The target was the ABC-type transport auxiliary lipoprotein component domain-containing protein from Aquitalea: MKMRNLARGMCLCAVLLTACTSVPSRFYQLQATSMPGQNQRPGAVLLVEQVTLPAGMDRPQLLLENAEGRPQLQEQDYWTASLSRLLTQAVAGNLAAQLGLSTIYAAPQLSLGRTDLSLQLDIREFRLRHGQGASLAAAWRLVQSASHKVLLQGYFNQQQAVTVPGNAALVAAQQQLLDALSRQIGTEMAAHPDYLHPAA

The starting binder was a nanobody (VHH) of 115 residues: QVQLQESGGGLVQAGGSLRLSCAASGSVSSNAIMTWYRQAPGKQREWVATMVSPRLIEYASSVEGRFTLSRDNAKNTVYLQMNSLKPEDTAVYYCNLQQLGSDYWGQGTQVTVSS

In silico complex, binder last:
Amino acid sequence: MKMRNLARGMCLCAVLLTACTSVPSRFYQLQATSMPGQNQRPGAVLLVEQVTLPAGMDRPQLLLENAEGRPQLQEQDYWTASLSRLLTQAVAGNLAAQLGLSTIYAAPQLSLGRTDLSLQLDIREFRLRHGQGASLAAAWRLVQSASHKVLLQGYFNQQQAVTVPGNAALVAAQQQLLDALSRQIGTEMAAHPDYLHPAA
Amino acid sequence: QVQLQESGGGLVQAGGSLRLSCAASGSVSSNAIMTWYRQAPGKQREWVATMVSPRLIEYASSVEGRFTLSRDNAKNTVYLQMNSLKPEDTAVYYCNLQQLGSDYWGQGTQVTVSS
């Protein structure tokens, strides 16, 4: 006796089990927002070193704080690359545009030989707080590569309130804070053109 | 300093459409957050929709599928296309712009949907 009826019953169950709903993933980016100037030129070779983040922050998913202040990993919301890489590239791009320099690079740069300057950023706070907003705090230093001398240093600590719901508004607020951090660094560096153009 | 000017409100019958405009003057950041709110008489102000970029738009569940947010960057203007209007959509609609350190509001535009 053949078992054809059992096989037909199993096919019906398999069809019912394949009716799953999918939840769309959302992707977020932090990037350089300044447009390159018309007259980008070479100067001191500056490496923006990989940005240091608080432990556990450099994950693929967004990490938010809910209304009760508890950190929650957003399983459907992702950065487009590692957060440290996004921040490193954004600062390097913003500084290149602000300073008009073609010789500003984001780590890692395996083919880059000599550097004249190194920019070190240590993110002390990077918060996305649902119902409250974003905050960014960073210590930074500009180091002369050959001597290891600290030429400039500073501290950035700002918040941007966001009262609308949704992760997109929080990320946009962090982008605004990142642009302000880049602008602070660039303004300090622009006050010292001899650092940027040492042969002059 | 940014100034916001809403327009396009008015009286419309249920099932009709309106297009609201929010024109921004002054220095507007490319990553400014643009939001529409509404406030009906005797009610708290309600979030309607937020745009951070043409591809990052969120809607309140009460309007999703009926309202569409768009932006004309050349004119620094955000549009709220409102279709399939209901009497419950009757409110003063406010445009808000947030950029670092600043929060700007328009004066509002009245939308009235008759049954």

The site on the target centered on a helix running from about N167 to R183, where alanines alternate with larger residues such as Q175, Q176 and L177. Beside it lay a strand, Q158 to A161, and a loop carrying V164, P165 and G166. The stretch from S25 to Y28 and the loop residue T33 completed the surface. Numbering is sequential along each chain and follows no antibody scheme. All structures and binding effects described here were computed, not measured. Each variant was made from the best design so far, called the parent, and compared with it.

The first variant carried N31S in CDR1. The starting nanobody could not be placed reliably on the target, so N31 had no contacts to assign. The variant ranked better and became the parent. S31 formed a hydrogen bond through its backbone to target Q176. Since any residue has a backbone, the likely advantage of serine was a side chain compact enough to let the loop settle against the helix.

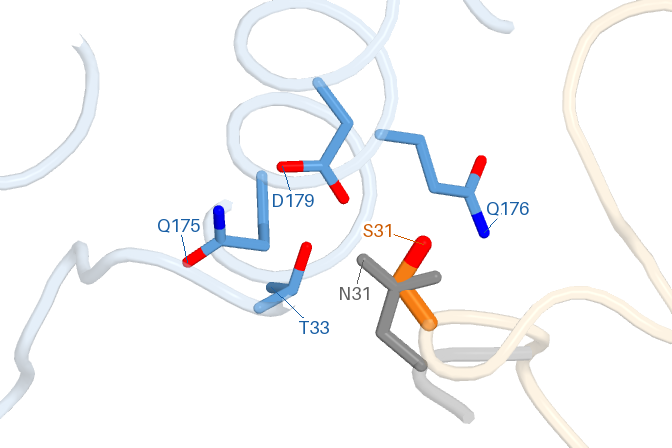
N31S near target T33, Q175, Q176 and D179, with the old side chain in gray, the new one in orange and target residues in blue. Here and below, any dashes link polar atoms that lie close in one sampled model; the text counts only contacts that most of the models share.

S31G+V52I removed that serine side chain and enlarged CDR2 residue V52, which rested on target A168 and A172. Predicted affinity was far lower, and the parent was kept. No dependable binding pose emerged. Glycine may have loosened CDR1, or isoleucine may have crowded the helix, but the pair could not separate these effects.

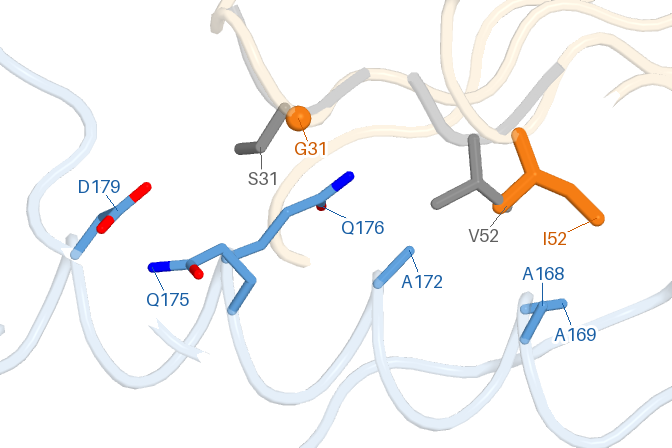
V52I and S31G with target A168, A169, A172, Q175, Q176 and D179.

T50I+G101L placed hydrophobic side chains at T50 in CDR2, which grazed target V164, and at G101 in CDR3, whose backbone bonded to target Q160. The calculation disfavored it, and it was dropped. I50 did sit against V164, L101 reached target Q158, Q160, Q176, L177 and A180, and CDR1 gained contacts as well. However, binder I33 lost target A169, binder T35 lost V164, and binder Q98 lost its hydrogen bond to the backbone of target A161. The added bulk probably shifted the nanobody at the expense of more useful interactions.

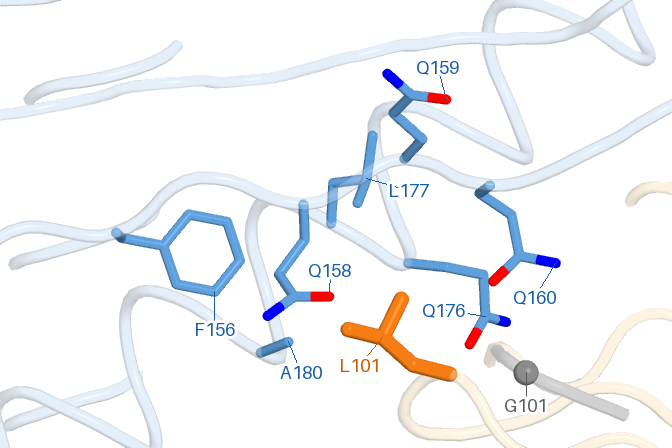
G101L among target F156, Q158, Q159, Q160, Q176, L177 and A180.

I57Q+G101N put amides at CDR2 residue I57, which had no consistent target contact, and at the same Q160-bonded glycine. This variant ranked far better, and both substitutions were carried forward. The backbone of Q57 now bonded to target R26, while N101 kept the backbone bond to Q160. Polar side chains may suit these positions beside the target's strands, although neither substitution could be credited alone.

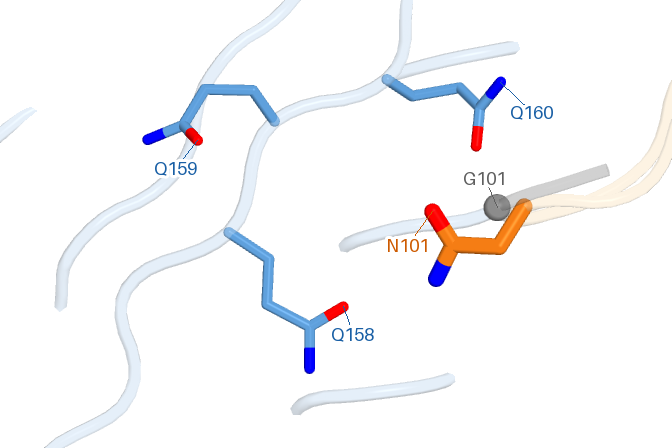
G101N beside target Q158, Q159 and Q160.

In S31H+L100S, both original residues touched the helix. S31 lay against target Q175 and bonded to Q176, and L100 in CDR3 nestled among target Q160, Q176 and L177. Predicted affinity was far lower, so the parent stayed. The complex could no longer be modelled with confidence. Serine would give up most of leucine's nonpolar surface, and histidine might fit poorly at position 31.

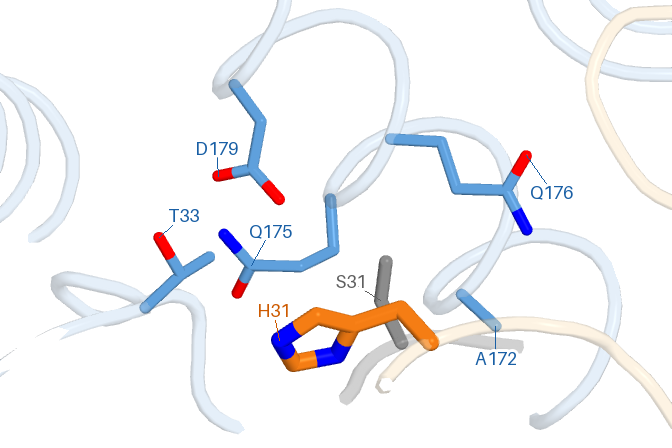
S31H with target T33, A172, Q175, Q176 and D179.

S30T+V52G changed S30, a CDR1 residue brushing target T33, and removed the valine side chain lying over target A168, A169 and A172. It was favored by the calculation and became the parent. T30 still only brushed T33, and G52 hardly reached A172. The gains came elsewhere: binder I33 met target A173, and binder E58 contacted target A168 and bonded to the backbone of N167. Removing the valine plausibly let its neighbors approach the flat, alanine-rich face of the helix.

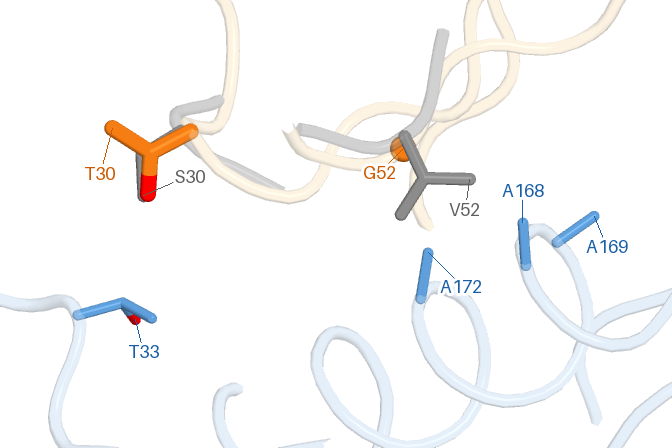
V52G and S30T with target T33, A168, A169 and A172.

G52V then restored valine in place of the glycine that skimmed target A172, leaving T30 as it was. The variant ranked worse, and glycine was retained. V52 again covered target A168, A169 and A172, but binder I33 lost A173, and binder L100 traded its backbone bond to Q176 for a packing contact. This reversal isolated position 52 and showed that glycine itself was preferred, probably because valine acted as a spacer between the proteins.

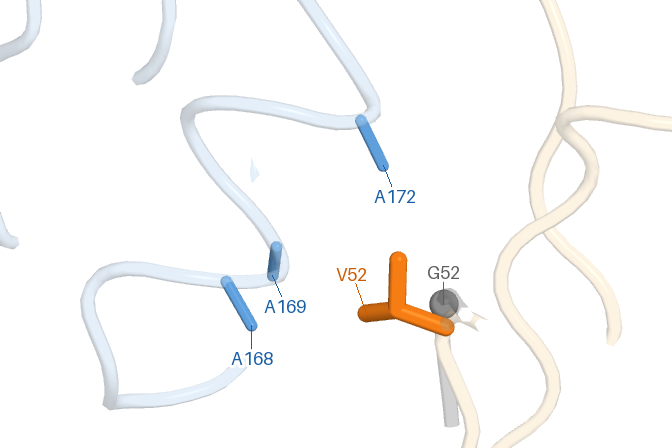
G52V facing target A168, A169 and A172.

T50V+G52W replaced T50, by now resting on target V164, and put a large aromatic ring where G52 skimmed A172. It ranked far worse and was set aside. W52 spread over target V164, A168, A169 and A172, whereas V50 had no lasting contact. CDR1 rearranged, with binder I33 leaving target A169 and A173 for Q176. That fitted the idea that bulk at position 52 displaces neighboring contacts, though T50V may have contributed.

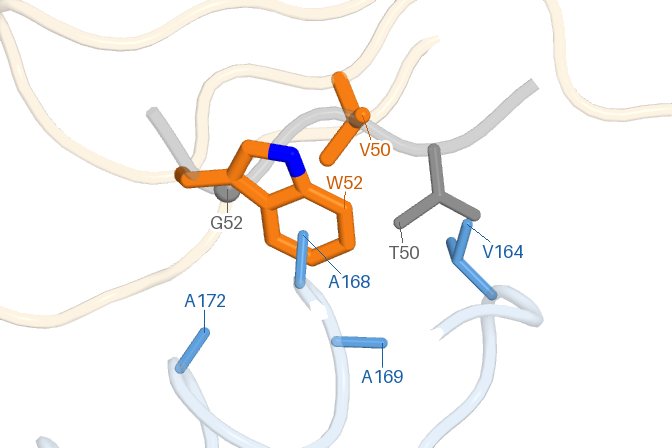
G52W and T50V with target V164, A168, A169 and A172.

L56W+E58D altered the other end of CDR2. L56 touched target Y28, A168 and V171, while E58 formed a salt bridge with target R26 and contacted G166, N167 and A168. Predicted affinity was higher, and the variant became the parent. W56 lay along target R26, F27 and Y28 and hydrogen bonded to the F27 backbone. D58 kept the salt bridge and the G166 contact, and binder L100 gained target L177. The indole's hydrogen bond or the shorter, less flexible acid could each have helped.

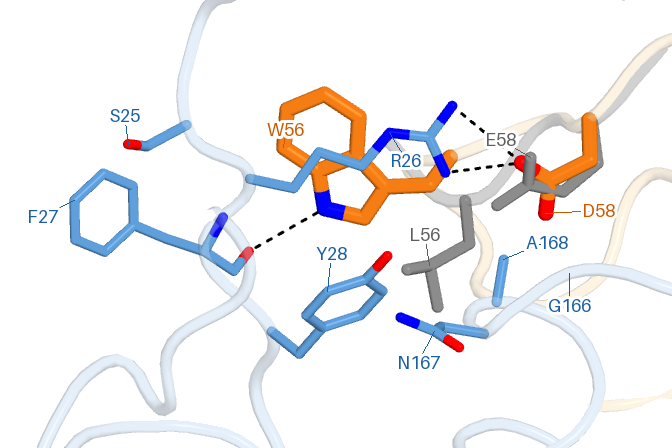
E58D and L56W with target S25 to Y28 and G166 to A168.

I33L+L100P changed two hydrophobic contacts. I33 sat on target A169, A172 and A173, and L100 touched target Q160 and L177 while its backbone bonded to Q176. The calculation strongly disfavored the pair, which was discarded. No reliable pose was found. Proline restricts the backbone and lacks an amide hydrogen, so it may have distorted CDR3, and leucine's different branching may have matched the alanines less well.

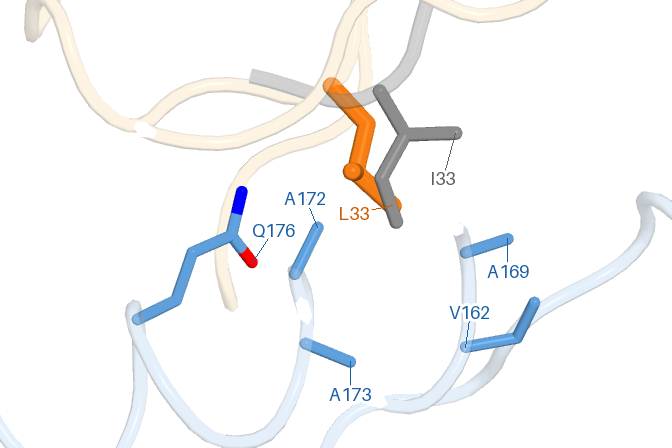
I33L with target V162, A169, A172, A173 and Q176.

S31T+Q98F involved two residues whose backbones bonded to target Q176. S31 also leaned on target Q175, and the side chain of Q98 in CDR3 bonded to the backbone of target A161. This variant ranked far worse, leaving the parent in place. Its position on the target was uncertain. Phenylalanine cannot make glutamine's side-chain hydrogen bond, a plausible cause, but threonine's extra methyl group could not be ruled out.

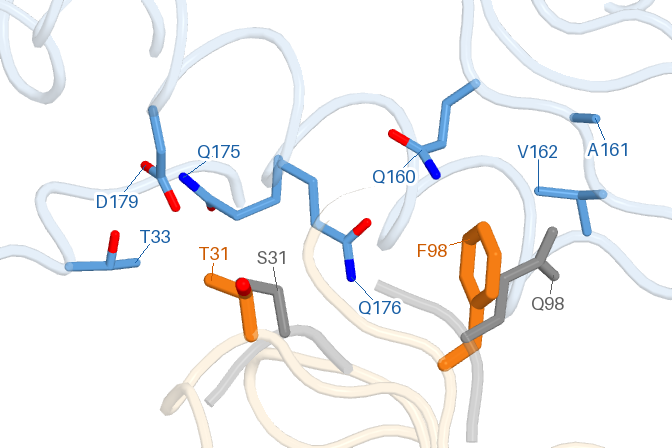
S31T and Q98F with target T33, Q160, A161, V162, Q175, Q176 and D179.

S53T added a methyl group to a CDR2 serine in faint contact with target Y28, A168 and A172. Predicted affinity was about the same, and serine was kept. T53 settled against target A168 and V171, while binder D58 lost its contact with target G166. The small gain and loss may have cancelled.

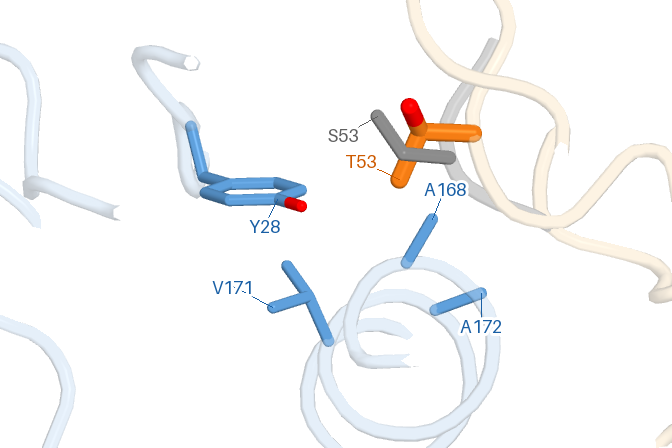
S53T near target Y28, A168, V171 and A172.

S31M+L100V lengthened the serine beside target Q175 and Q176 and shortened the leucine that touched Q160 and L177. Predicted affinity was far lower, and neither substitution was kept. M31 preserved serine's contacts and added target T33. V100 made backbone bonds to target Q160 and Q176 and pressed on Q176, but no longer reached L177. Losing that hydrophobic contact may have mattered, although the contacts did not fully explain so large a drop.

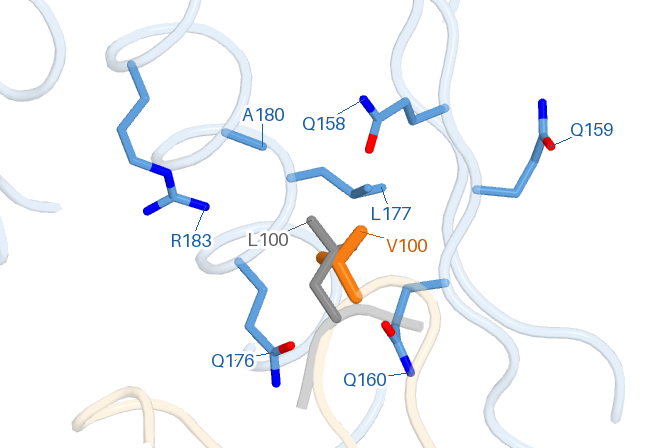
L100V with target Q158, Q159, Q160, Q176, L177, A180 and R183.

S31Y+G52V enlarged two small residues, S31 at target Q175 and Q176, and G52, which lightly touched A168, A169 and A172. It was strongly disfavored by the calculation and dropped. Y31 added a hydrogen bond to target Q31 and contact with T33, and V52 covered the alanines. Meanwhile binder I33 lost target A172, binder T50 lost V164, and binder W56 lost its bond to F27. Once more, larger side chains seemed to gain local contacts by disturbing those around them.

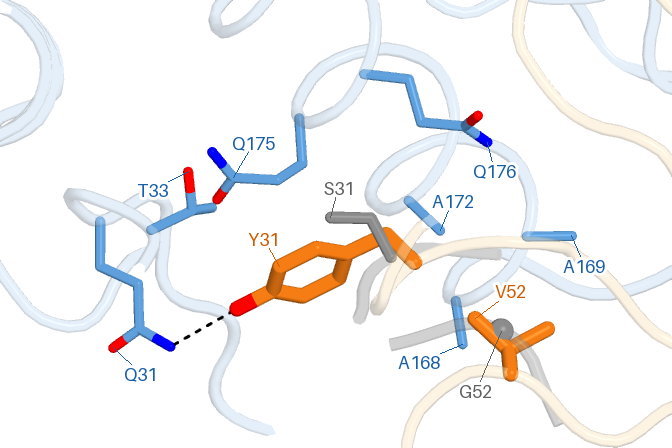
S31Y and G52V with target Q31, T33, A168, A169, A172, Q175 and Q176.

W56N+N101S replaced the tryptophan lying along target R26 to Y28 and the asparagine whose backbone bonded to Q160. The variant ranked about level with the parent, which stayed. N56 still bonded to the target F27 backbone and touched Y28 and A168, while S101 only grazed Q160. Binder D58 gained bonds to the backbones of target N167 and A168, and binder L100 shifted its side chain from Q160 and L177 to Q176. The new hydrogen bonds may have offset the losses.

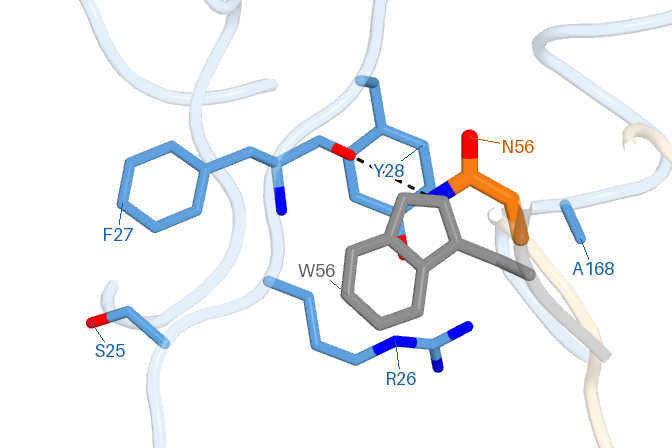
W56N beside target S25, R26, F27, Y28 and A168.

W56S on its own removed the ring that covered target R26 to Y28 and bonded to F27. Predicted affinity was essentially unchanged, and W56 remained. S56 touched target Y28 and A168, and binder D58 again bonded to the N167 and A168 backbones. The tryptophan was therefore dispensable in the model, perhaps because D58 compensated. This hinted that E58D contributed to the earlier gain from L56W+E58D, though it was never tested alone.

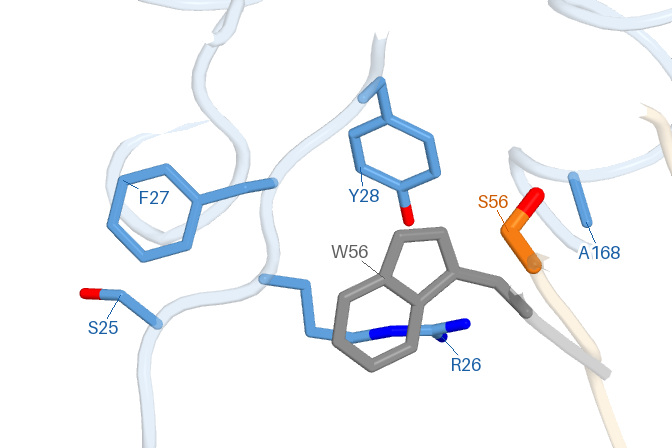
W56S beside target S25, R26, F27, Y28 and A168.

G52I+L100I put isoleucine at the glycine facing the helix alanines and at the leucine that touched target Q160 and L177 and bonded to Q176. It ranked far worse and was not adopted. I52 contacted target A168, A169 and A172, and I100 contacted Q160, Q176 and L177 without the backbone bond. Binder T50 lost target V164, and binder W56 and Q57 lost their bonds to target F27 and R26. Bulk at position 52 probably pushed CDR2 out of place, with a possible further cost from branching at position 100.

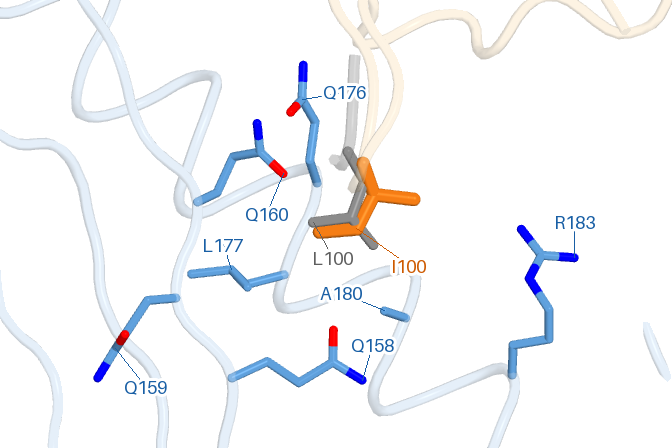
L100I with target Q158, Q159, Q160, Q176, L177, A180 and R183.

T50E+S53N changed the threonine resting on target V164 and the serine loosely touching Y28, A168 and A172. Predicted affinity was far lower, and the parent was retained. The calculation gave no trustworthy pose. A charged glutamate next to nonpolar V164 would be costly to bury, which offered a likely explanation, although N53 may also have interfered.

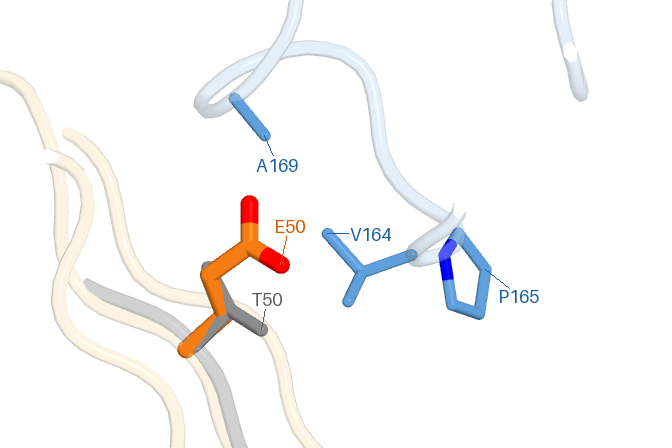
T50E, with the variant laid onto the parent's pose, near target V164, P165 and A169.

The best design overall was the parent produced by L56W+E58D. It carried S30T+N31S+V52G+L56W+I57Q+E58D+G101N, ranked far better than the starting nanobody and had a confidently predicted interface.

Its sequence was: QVQLQESGGGLVQAGGSLRLSCAASGSVSTSAIMTWYRQAPGKQREWVATMGSPRWQDYASSVEGRFTLSRDNAKNTVYLQMNSLKPEDTAVYYCNLQQLNSDYWGQGTQVTVSS

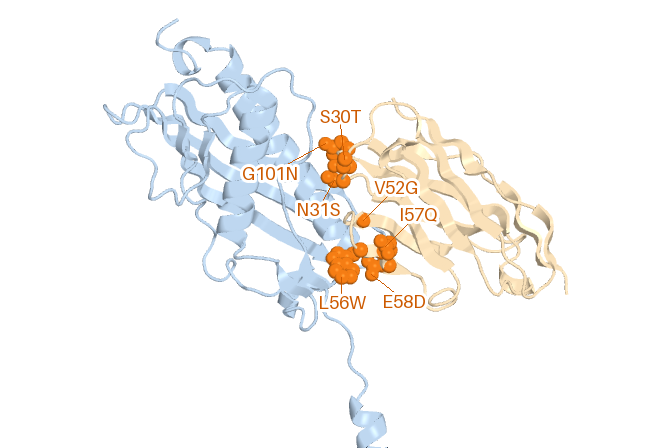
The whole final complex, with the target in pale blue, the binder in pale orange and the side chains that differ from the start as orange spheres.

Against this target, the predictions favored a binder that lay close to the alanine-rich helix. Glycine at binder position 52 appeared to leave room for I33 to cover target A169, A172 and A173. Serine was preferred to asparagine at position 31, and the backbones of binder S31, Q98 and L100 all bonded to target Q176. In CDR3, the favored design had a glutamine at 98 bonding to the target A161 backbone, a leucine at 100 reaching target Q160 and L177, and a small polar residue at 101.

Around that core, binder T50 and framework W47 supplied uncharged surface for target V164, with W47 also covering P165. Target R26 was met by the backbone of binder Q57 and an acidic side chain at 58. Binder position 56 accepted tryptophan, asparagine or serine, and position 53 accepted serine or threonine.

The predictions argued most clearly against bulk at binder position 52. Every variant that replaced S31, I33, T50, Q98 or L100 also ranked worse, although those substitutions always came in pairs, so their individual costs remained uncertain. Larger side chains often added contacts in variants with lower predicted affinity, and the calculation favored keeping the residues at 31 and 52 small and the surrounding backbone hydrogen bonds intact.